# Swapping side chains on a nanobody against a pyridoxamine 5'-phosphate oxidase domain protein

A tryptophan on a helix is the landmark of this site, which also takes in several strands and a positively charged arginine and lysine. The target is a pyridoxamine 5'-phosphate oxidase N-terminal domain-containing protein from Bacillales, and the binder is a 117-residue nanobody. All structures and binding effects here were predicted by computer, not measured in a lab.

Target sequence: MTDKQALEKKIIAVLEDNPYCSFGTVEGNQPKVRYMALFHDGLQLHLATSRKTHKVEELQSNPHVFLLAGYDGKWGREVLSIEGTAAVTSDDSLREKVWSKELKRWFSGPDDPDYVILDITPQRIELTSPDMDVQVWER

Starting nanobody: QVQLAESGGGLVQPGGSLRLSCSASGGFDLIQSVGWYRQAPGKQRELVASINFVFGGYTNYADSVKGRFTISRDNVEKRVYLEMNNLKPEDTAVYYCNAELMYPEYWGQGTQVTVSS

Computed backbone of the complex, before any changes:
């Protein structure tokens, strides 16, 4: 196992432990951040949202995103800082994988035309350990 | 499920002030942020100001309104305000509030602001 493969497994383990993230986008020249439920398949990240949101509209203009996972107001946990790009997709397989009963409050089902997935490809991931050591993964 | 209503628009002379209000019913405590957007005829909608509910009340402003506009929230009255001072003719637009939740967003119907002598 390469050092990169070992780091990837460690990152995936931290993703498994952190079902939510802070999700940053750029709207015009302004940063916006919100708290979102975080899903993943390996290092590929998935966020559920509605097609009818302005974040989806802005991502079609500027796909650059940032995610922070693991920070809870204290230092003592592993933290992921993730730079990447997002594509908006209605892929049936991804929508089914991400679907949960929580989403029934907002969408009629996994085939709701407004239900979309932000398919996020990381370019750079920093894993910060509790002792503040940083390991860097790059695509 | 969240319903938004804007108020406080109107006609004002250049240099004047207005206070816009955005009320939310059915889910104020689910809101993660509120933004004020504006759209003038023939122009694209633009973000004017935003206030975060989750990350310590962080605010953000378009460069064109910095120092003149102030966004704020009132958790007791379940409202978000946009204080607009030193208004200019270029501030003329329909102003919309937007509430972002984890999965959906909601828009109000808009309130007209007209700055004219």
């Amino acid at each position: 196992m390469t050092d990169k493969q070992a780091l990837e497994k460690k990152i995936i383990a931290v993703l498994e432990d952190n079902p939510y993230c802070s999700f940053g986008t750029v709207e015009g020249n302004q940063p916006k951040v919100r708290y979102m439920a975080l899903f993943h398949d390996g290092l590929q990240l998935h966020l559920a949202t509605s097609r009818k949101t302005h974040k989806v509209e802005e991502l079609q203009s500027n796909p650059h995103v940032f995610l922070l996972a693991g920070y809870d107001g204290k230092w003592g946990r592993e933290v992921l800082s993730i730079e990447g790009t997002a594509a908006v997709t209605s892929d049936d397989s991804l929508r089914e994988k991400v679907w949960s009963k929580e989403l029934k409050r907002w969408f009629s089902g996994p085939d709701d035309p407004d239900y979309v997935i932000l398919d996020i490809t990381p370019q750079r991931i920093e894993l910060t350990s509790p002792d503040m050591d940083v390991q860097v993964w790059e695509r | 499920q969240v319903q938004l209503a804007e108020s406080g628009g109107g006609l004002v002379q250049p240099g004047g002030s207005l206070r816009l209000s955005c009320s939310a019913s059915g889910g104020f405590d689910l809101i993660q942020s509120v933004g004020w957007y504006r759209q003038a005829p023939g122009k694209q909608r633009e973000l004017v100001a935003s206030i975060n509910f989750v990350f310590g009340g962080y605010t953000n402003y378009a460069d064109s309104v910095k120092g003149r506009f102030t966004i704020s929230r009132d958790n007791v009255e379940k409202r978000v305000y946009l204080e607009m001072n030193n208004l200019k003719p270029e501030d003329t637009a329909v102003y919309y509030c937007n509430a972002e939740l984890m999965y959906p967003e909601y828009w109000g119907q808009g309130t007209q602001v007209t700055v004219s002598s």

Numbering runs sequentially along each chain, without an antibody scheme. At the start, the binder's CDR3 lay against that tryptophan, target W106, while CDR1 and CDR2 touched the strands around target R34. Each round changed the working design, meaning the best one so far, and was compared with it. Swaps always refer to binder residues.

## Round 1: S50Y

The swap was S50Y, and its predicted standing was about level with the working design. The CDR2 serine had only grazed target K32, whereas tyrosine packed against it and hydrogen-bonded to the backbone of target V33. Binder L47 also reached target Q30, but binder L30 lost target W106, possibly offsetting the gains. The swap was not kept.

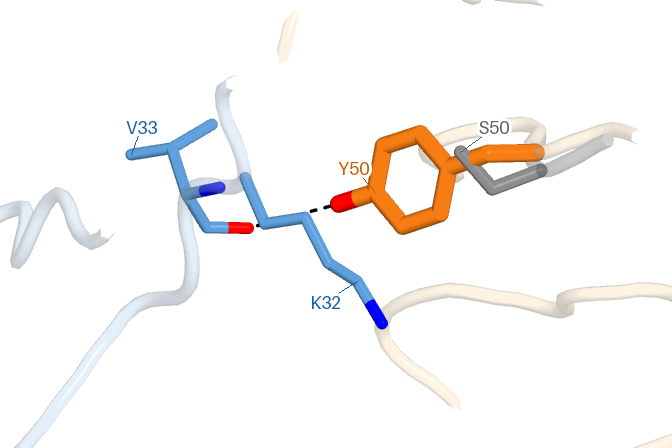
S50Y beside target K32 and V33, with the old side chain gray, the new one orange and target residues blue. Here and below, any dashes link polar atoms that lie close in one sampled model; the text follows the consensus of the predictions, so the two can differ.

## Round 2: P104F and E105D

If I had to sum up the prediction for P104F with E105D in a word, it'd be better. In CDR3, proline had touched only target W106, while phenylalanine met target S50, W106 and F107, a plausible fit of ring against rings. The shorter aspartate still packed on target T53 and H54 and bonded to that histidine's backbone, giving up the other hydrogen bond to it. Both swaps were kept, with the credit undivided.

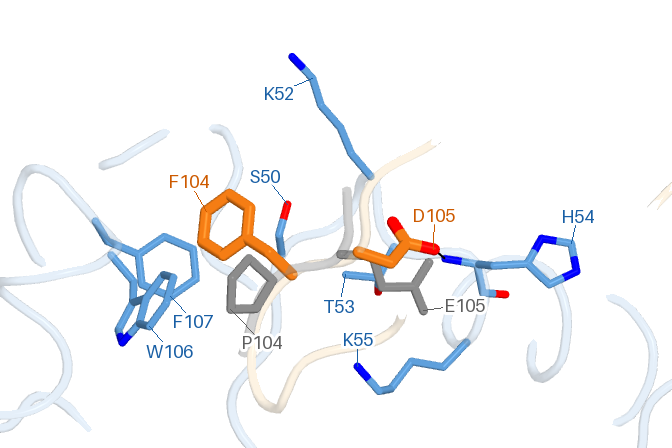
P104F and E105D among target S50, T53, H54, W106 and F107.

## Round 3: S50Y

On the updated design, S50Y was expected to improve binding. Tyrosine again replaced a glancing contact with packing on target K32 and a hydrogen bond to the target's V33 backbone. This time binder N52 also bonded to that backbone, binder L47 bonded to target Q30, and no other residue lost a contact. The swap was kept; its value apparently depended on its surroundings.

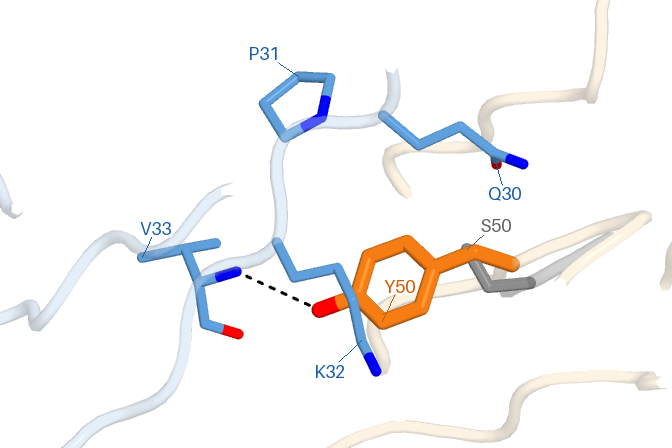
S50Y alongside target Q30, P31, K32 and V33.

## Round 4: V54S and F55H

Carrying V54S and F55H, the modelled complex appeared more stable than the working design's. In CDR2, valine had made no lasting contact, while serine rested on target Y35. Histidine preserved phenylalanine's packing on target S22, V33, R34 and Y35 and added a hydrogen bond to that serine, which a ring without polar atoms cannot offer. Binder Q32 also gained packing on target R34. Both swaps were carried forward.

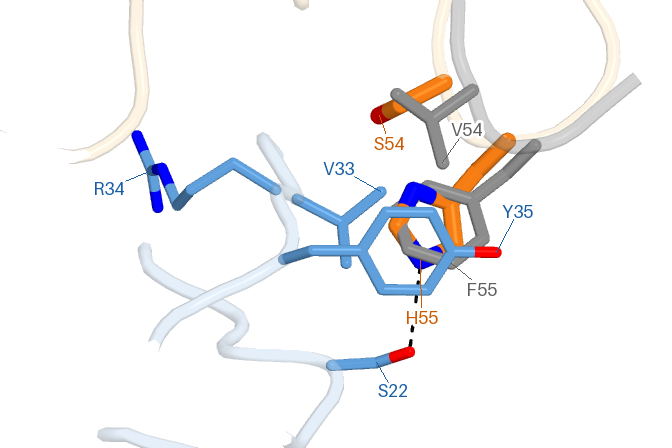
V54S and F55H against target S22, V33, R34 and Y35.

## Round 5: Y50S and F104P

Next came Y50S with F104P, and the result was a far looser predicted binder than the working design. Serine barely reached target K32, and proline held target W106 but lost target S50 and F107. Two aromatic rings went at once, so their shares of the damage were unclear. Neither reversal was kept.

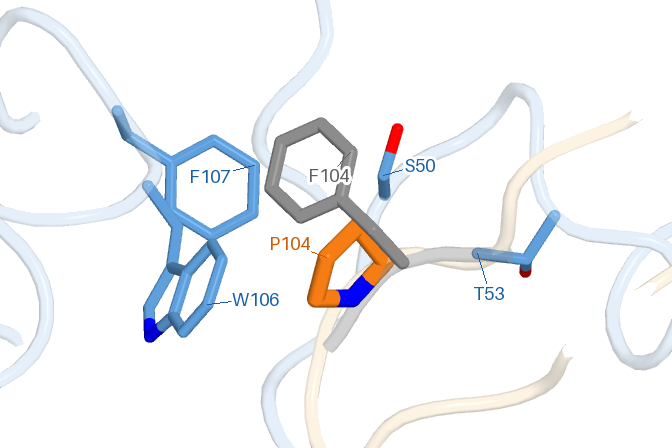
F104P near target S50, T53, W106 and F107.

## Round 6: N52E and H55W

The swaps were N52E and H55W, and their predicted standing was far below the working design. Glutamate merely packed on target V33, where asparagine had bonded to the backbone. Tryptophan held none of histidine's contacts, perhaps being too bulky for that spot, and binder S54 lost target Y35. The pair was dropped.

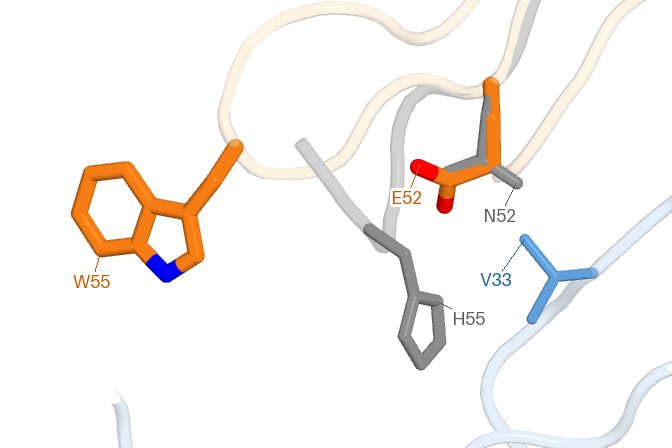
N52E and H55W near target V33, with the old binder laid onto the new pose.

## Round 7: Y50K and Y103H

In short, the prediction for Y50K with Y103H was much worse. No reliable pose emerged, so there were no new contacts to read. Binder Y103 had packed on target A48, E102, L103, W106 and F107 and hydrogen-bonded to the glutamate. Histidine may have been too small for that job, and lysine may have been repelled by target K32. Both were discarded.

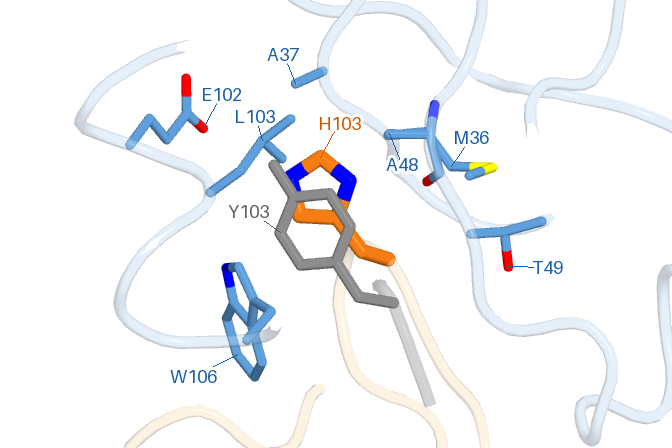
Y103H among target A48, T49, E102, L103 and W106.

## Round 8: H55F and F104P

H55F with F104P was expected to weaken binding. Phenylalanine at 55 still packed on target S22, V33 and Y35, but lost the hydrogen bond to the serine and the contact with target R34. Proline again touched only target W106. Either change could have contributed, and neither stayed.

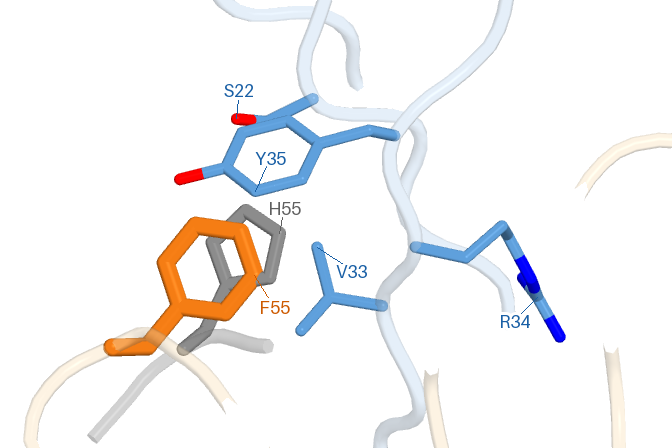
H55F facing target S22, V33, R34 and Y35.

## Round 9: Y50R and D105I

With Y50R and D105I, the computed complex looked far less stable than the working design's. Arginine bonded to target H54 but brought its positive charge close to target K32. Isoleucine packed on target K52, T53 and H54 without aspartate's bond to the histidine backbone, and framework Y37 of the binder lost its bonds to target E27 and K32. Repulsion and lost hydrogen bonds probably outweighed the new contacts. The pair was rejected.

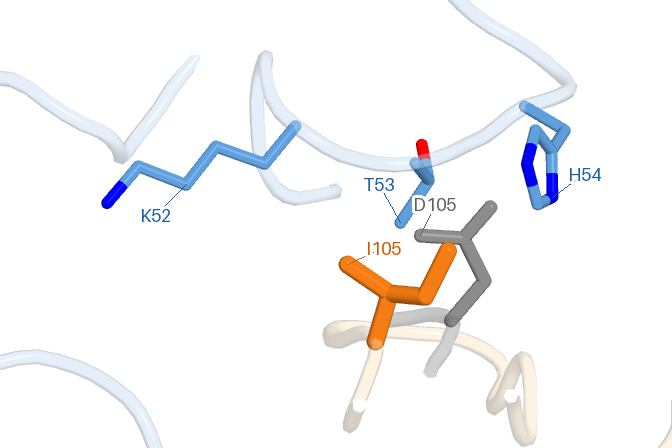
D105I beside target K52, T53 and H54.

## Round 10: H55V

H55V was evaluated alone and gave a looser predicted binder than the working design. Valine made no lasting contact where histidine had touched target S22, V33, R34 and Y35. Binder Q32, S54 and Y58 each lost a contact too, suggesting that histidine helped seat its neighbours. The histidine stayed.

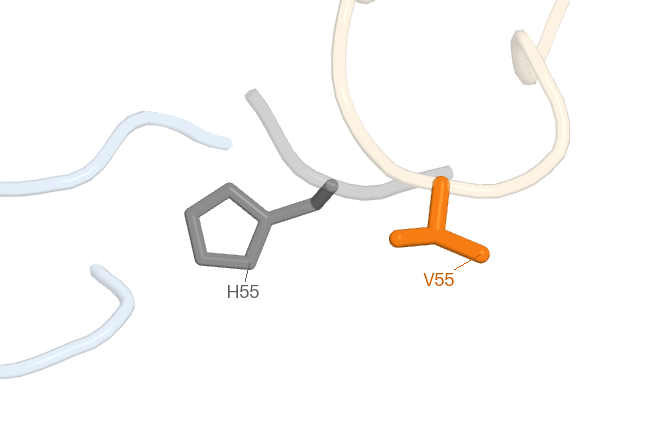
H55V with the old binder laid onto the new pose and no target residue close enough to draw.

## Round 11: E100W

The swap was E100W, and in the prediction it fell far short of the working design. This CDR3 glutamate had formed salt bridges with target R34 and K55. Tryptophan made neither and packed on target K32 instead. Since nothing else was swapped, I read this as good evidence that the positive pair favored an acidic partner. Glutamate was retained.

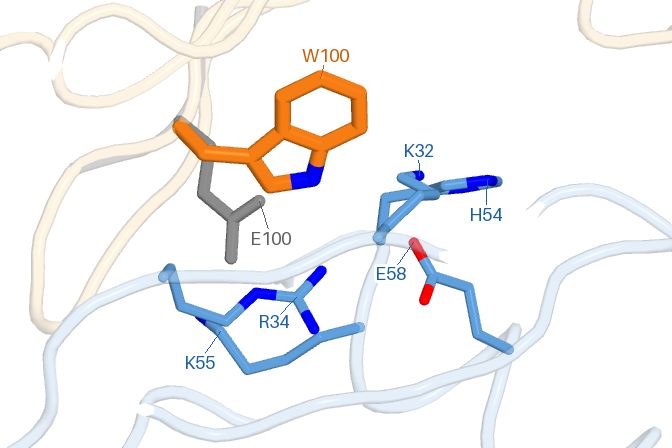
E100W near target K32, R34, H54 and K55.

## Round 12: Y50F and E100R

My summary of the prediction for Y50F with E100R would be much worse. Phenylalanine kept tyrosine's packing on target K32. Arginine found a salt bridge with target E27, but gave up both of glutamate's and sat near the like charge of target R34. I suspect the charge reversal, although the missing hydroxyl at 50 was not tested alone. Neither swap was kept.

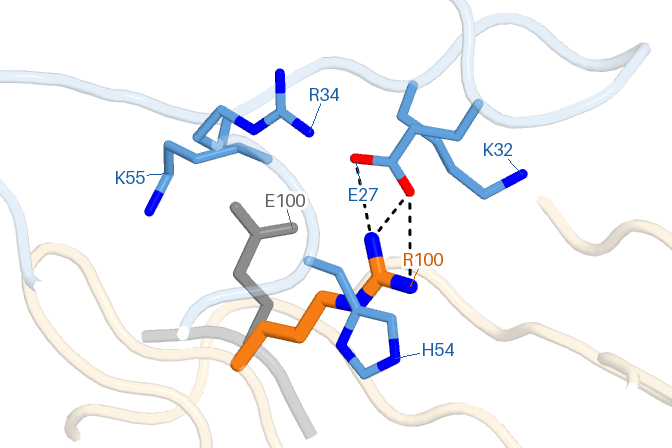
E100R among target E27, K32, R34, H54 and K55.

## Round 13: N52W and E100W

N52W with E100W was expected to weaken binding greatly. The complex could not be modelled with confidence, so no new contacts explain the result. The swaps removed the asparagine bonded to the target's V33 backbone and the glutamate bridging target R34 and K55. E100W had already fared badly alone, leaving N52W's effect unknown. Both were dropped.

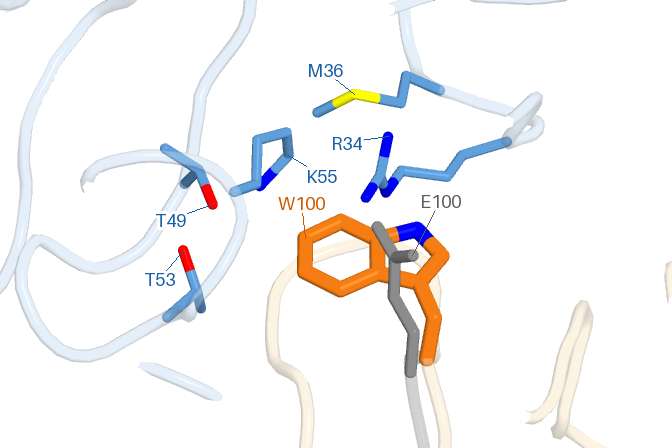
E100W near target R34, M36, T49, T53 and K55.

## Round 14: N52I and S54G

Carrying N52I and S54G, the predicted complex appeared less stable than the working design's. Isoleucine packed on target V33, but its side chain could not replace asparagine's hydrogen bond. Glycine lost serine's contact with target Y35, and binder H55 came away from target S22. This CDR2 segment seemed to work as a unit, and it was left unchanged.

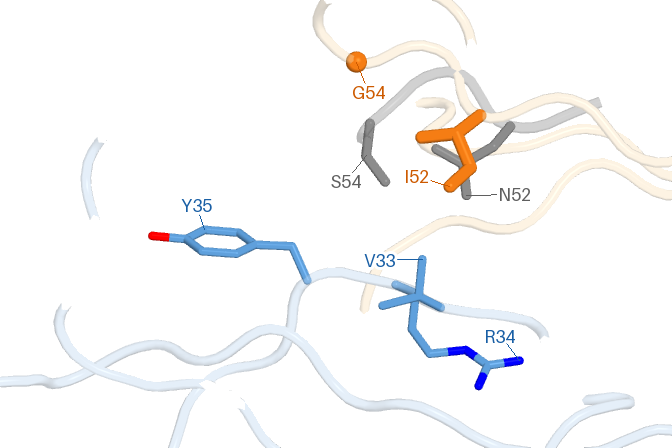
N52I and S54G beside target V33, R34 and Y35.

## Round 15: E100Q and Y103W

Evaluated together, E100Q and Y103W made a far looser predicted binder than the working design. Neutral glutamine traded two salt bridges for a hydrogen bond to target R34. Tryptophan preserved the backbone bonds to target T49 and S50 and reached target A37, but lost target E102 and F107. Similar side chains apparently missed the needed charge, the needed hydroxyl, or both. The pair was discarded.

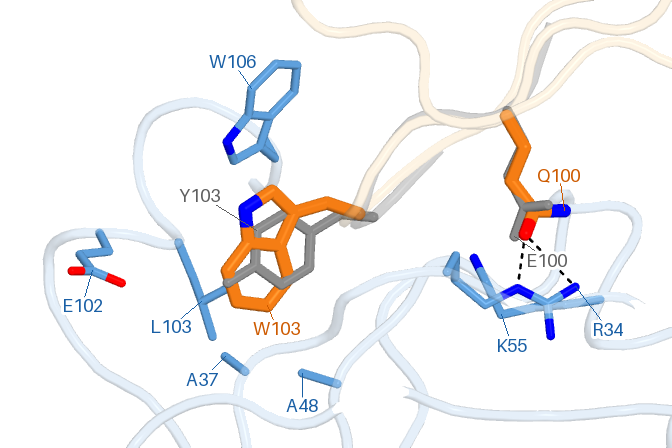
E100Q and Y103W among target R34, A37, K55, E102, L103 and W106.

## Round 16: F104I

The swap was F104I, and its predicted standing roughly matched the working design. Isoleucine packed only on target W106, losing target S50 and F107 just as proline had. Those extra contacts therefore looked dispensable, and a sizeable hydrophobic side chain against the tryptophan may have been enough. With no clear gain, phenylalanine stayed.

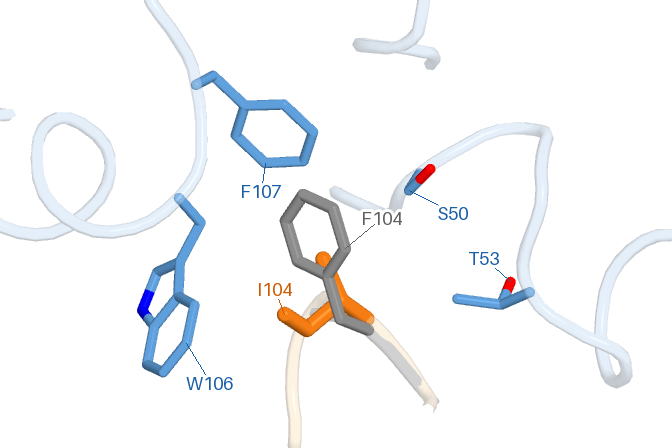
F104I near target S50, T53, W106 and F107.

## Round 17: H55F and D105E

Put briefly, the prediction for H55F with D105E was much worse. Phenylalanine held target V33 and Y35 but lost target S22 and R34. Glutamate kept aspartate's contacts and added packing on target H54, yet binder Y103 lost its backbone bond to target T49 and its packing on target E102. The longer acid may have nudged CDR3, though this pair could not establish that. Neither swap was kept.

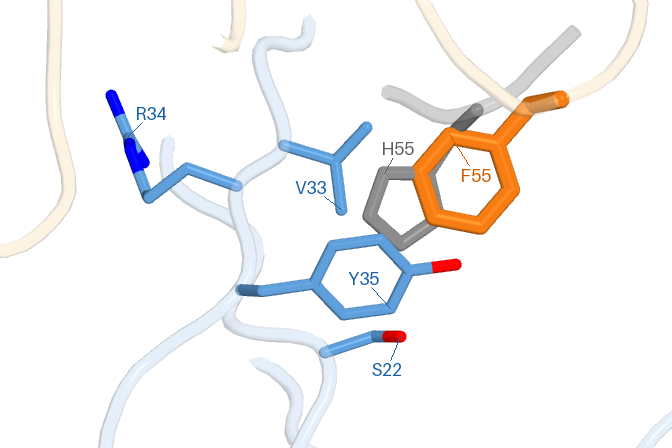
H55F beside target S22, V33, R34 and Y35.

## Round 18: Q32W and Y50D

Q32W with Y50D was expected to weaken binding sharply. In CDR1, tryptophan still packed on target Y35 but lost glutamine's bond to its backbone and the contact with target R34. Aspartate hardly reached target K32, so an opposite charge did not appear to substitute for tyrosine's packing. Both swaps were rejected.

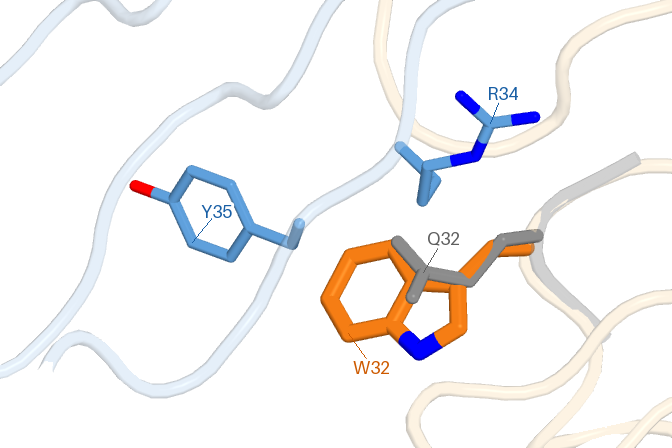
Q32W against target R34 and Y35.

## The best design and what the predictions favor

The best design came from round 4 and carried S50Y, V54S, F55H, P104F and E105D. It was predicted to bind far better than the start, with a confidently modelled interface.

Final nanobody: QVQLAESGGGLVQPGGSLRLSCSASGGFDLIQSVGWYRQAPGKQRELVAYINFSHGGYTNYADSVKGRFTISRDNVEKRVYLEMNNLKPEDTAVYYCNAELMYFDYWGQGTQVTVSS

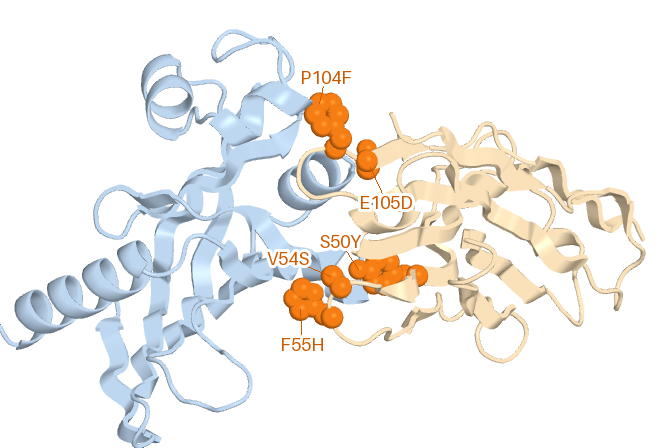
The whole final complex, with the target pale blue, the binder pale orange and the side chains that differ from the start as orange spheres.

In CDR3, the predictions favor glutamate at binder position 100, bridging target R34 and K55. They favor tyrosine at 103, packed among target L103, W106 and F107 and bonded to target E102, although it was only replaced in paired swaps. Position 104 suits phenylalanine or isoleucine against target W106, and aspartate at 105 accompanied the best result.

Along the strands, they favor a binder with tyrosine at 50 on target K32 and histidine at 55, combining packing with a bond to target S22. Polar side chains complete that face, on evidence from paired swaps: binder N52 and Q32 bond to the target backbone, and binder S54 rests on target Y35. Framework Y37 and R45 of the binder also made contacts but were never varied.

The predictions argue against removing the negative charge at binder position 100, placing positive charges near target K32 or R34, and trading hydrogen-bonding side chains for bulk alone.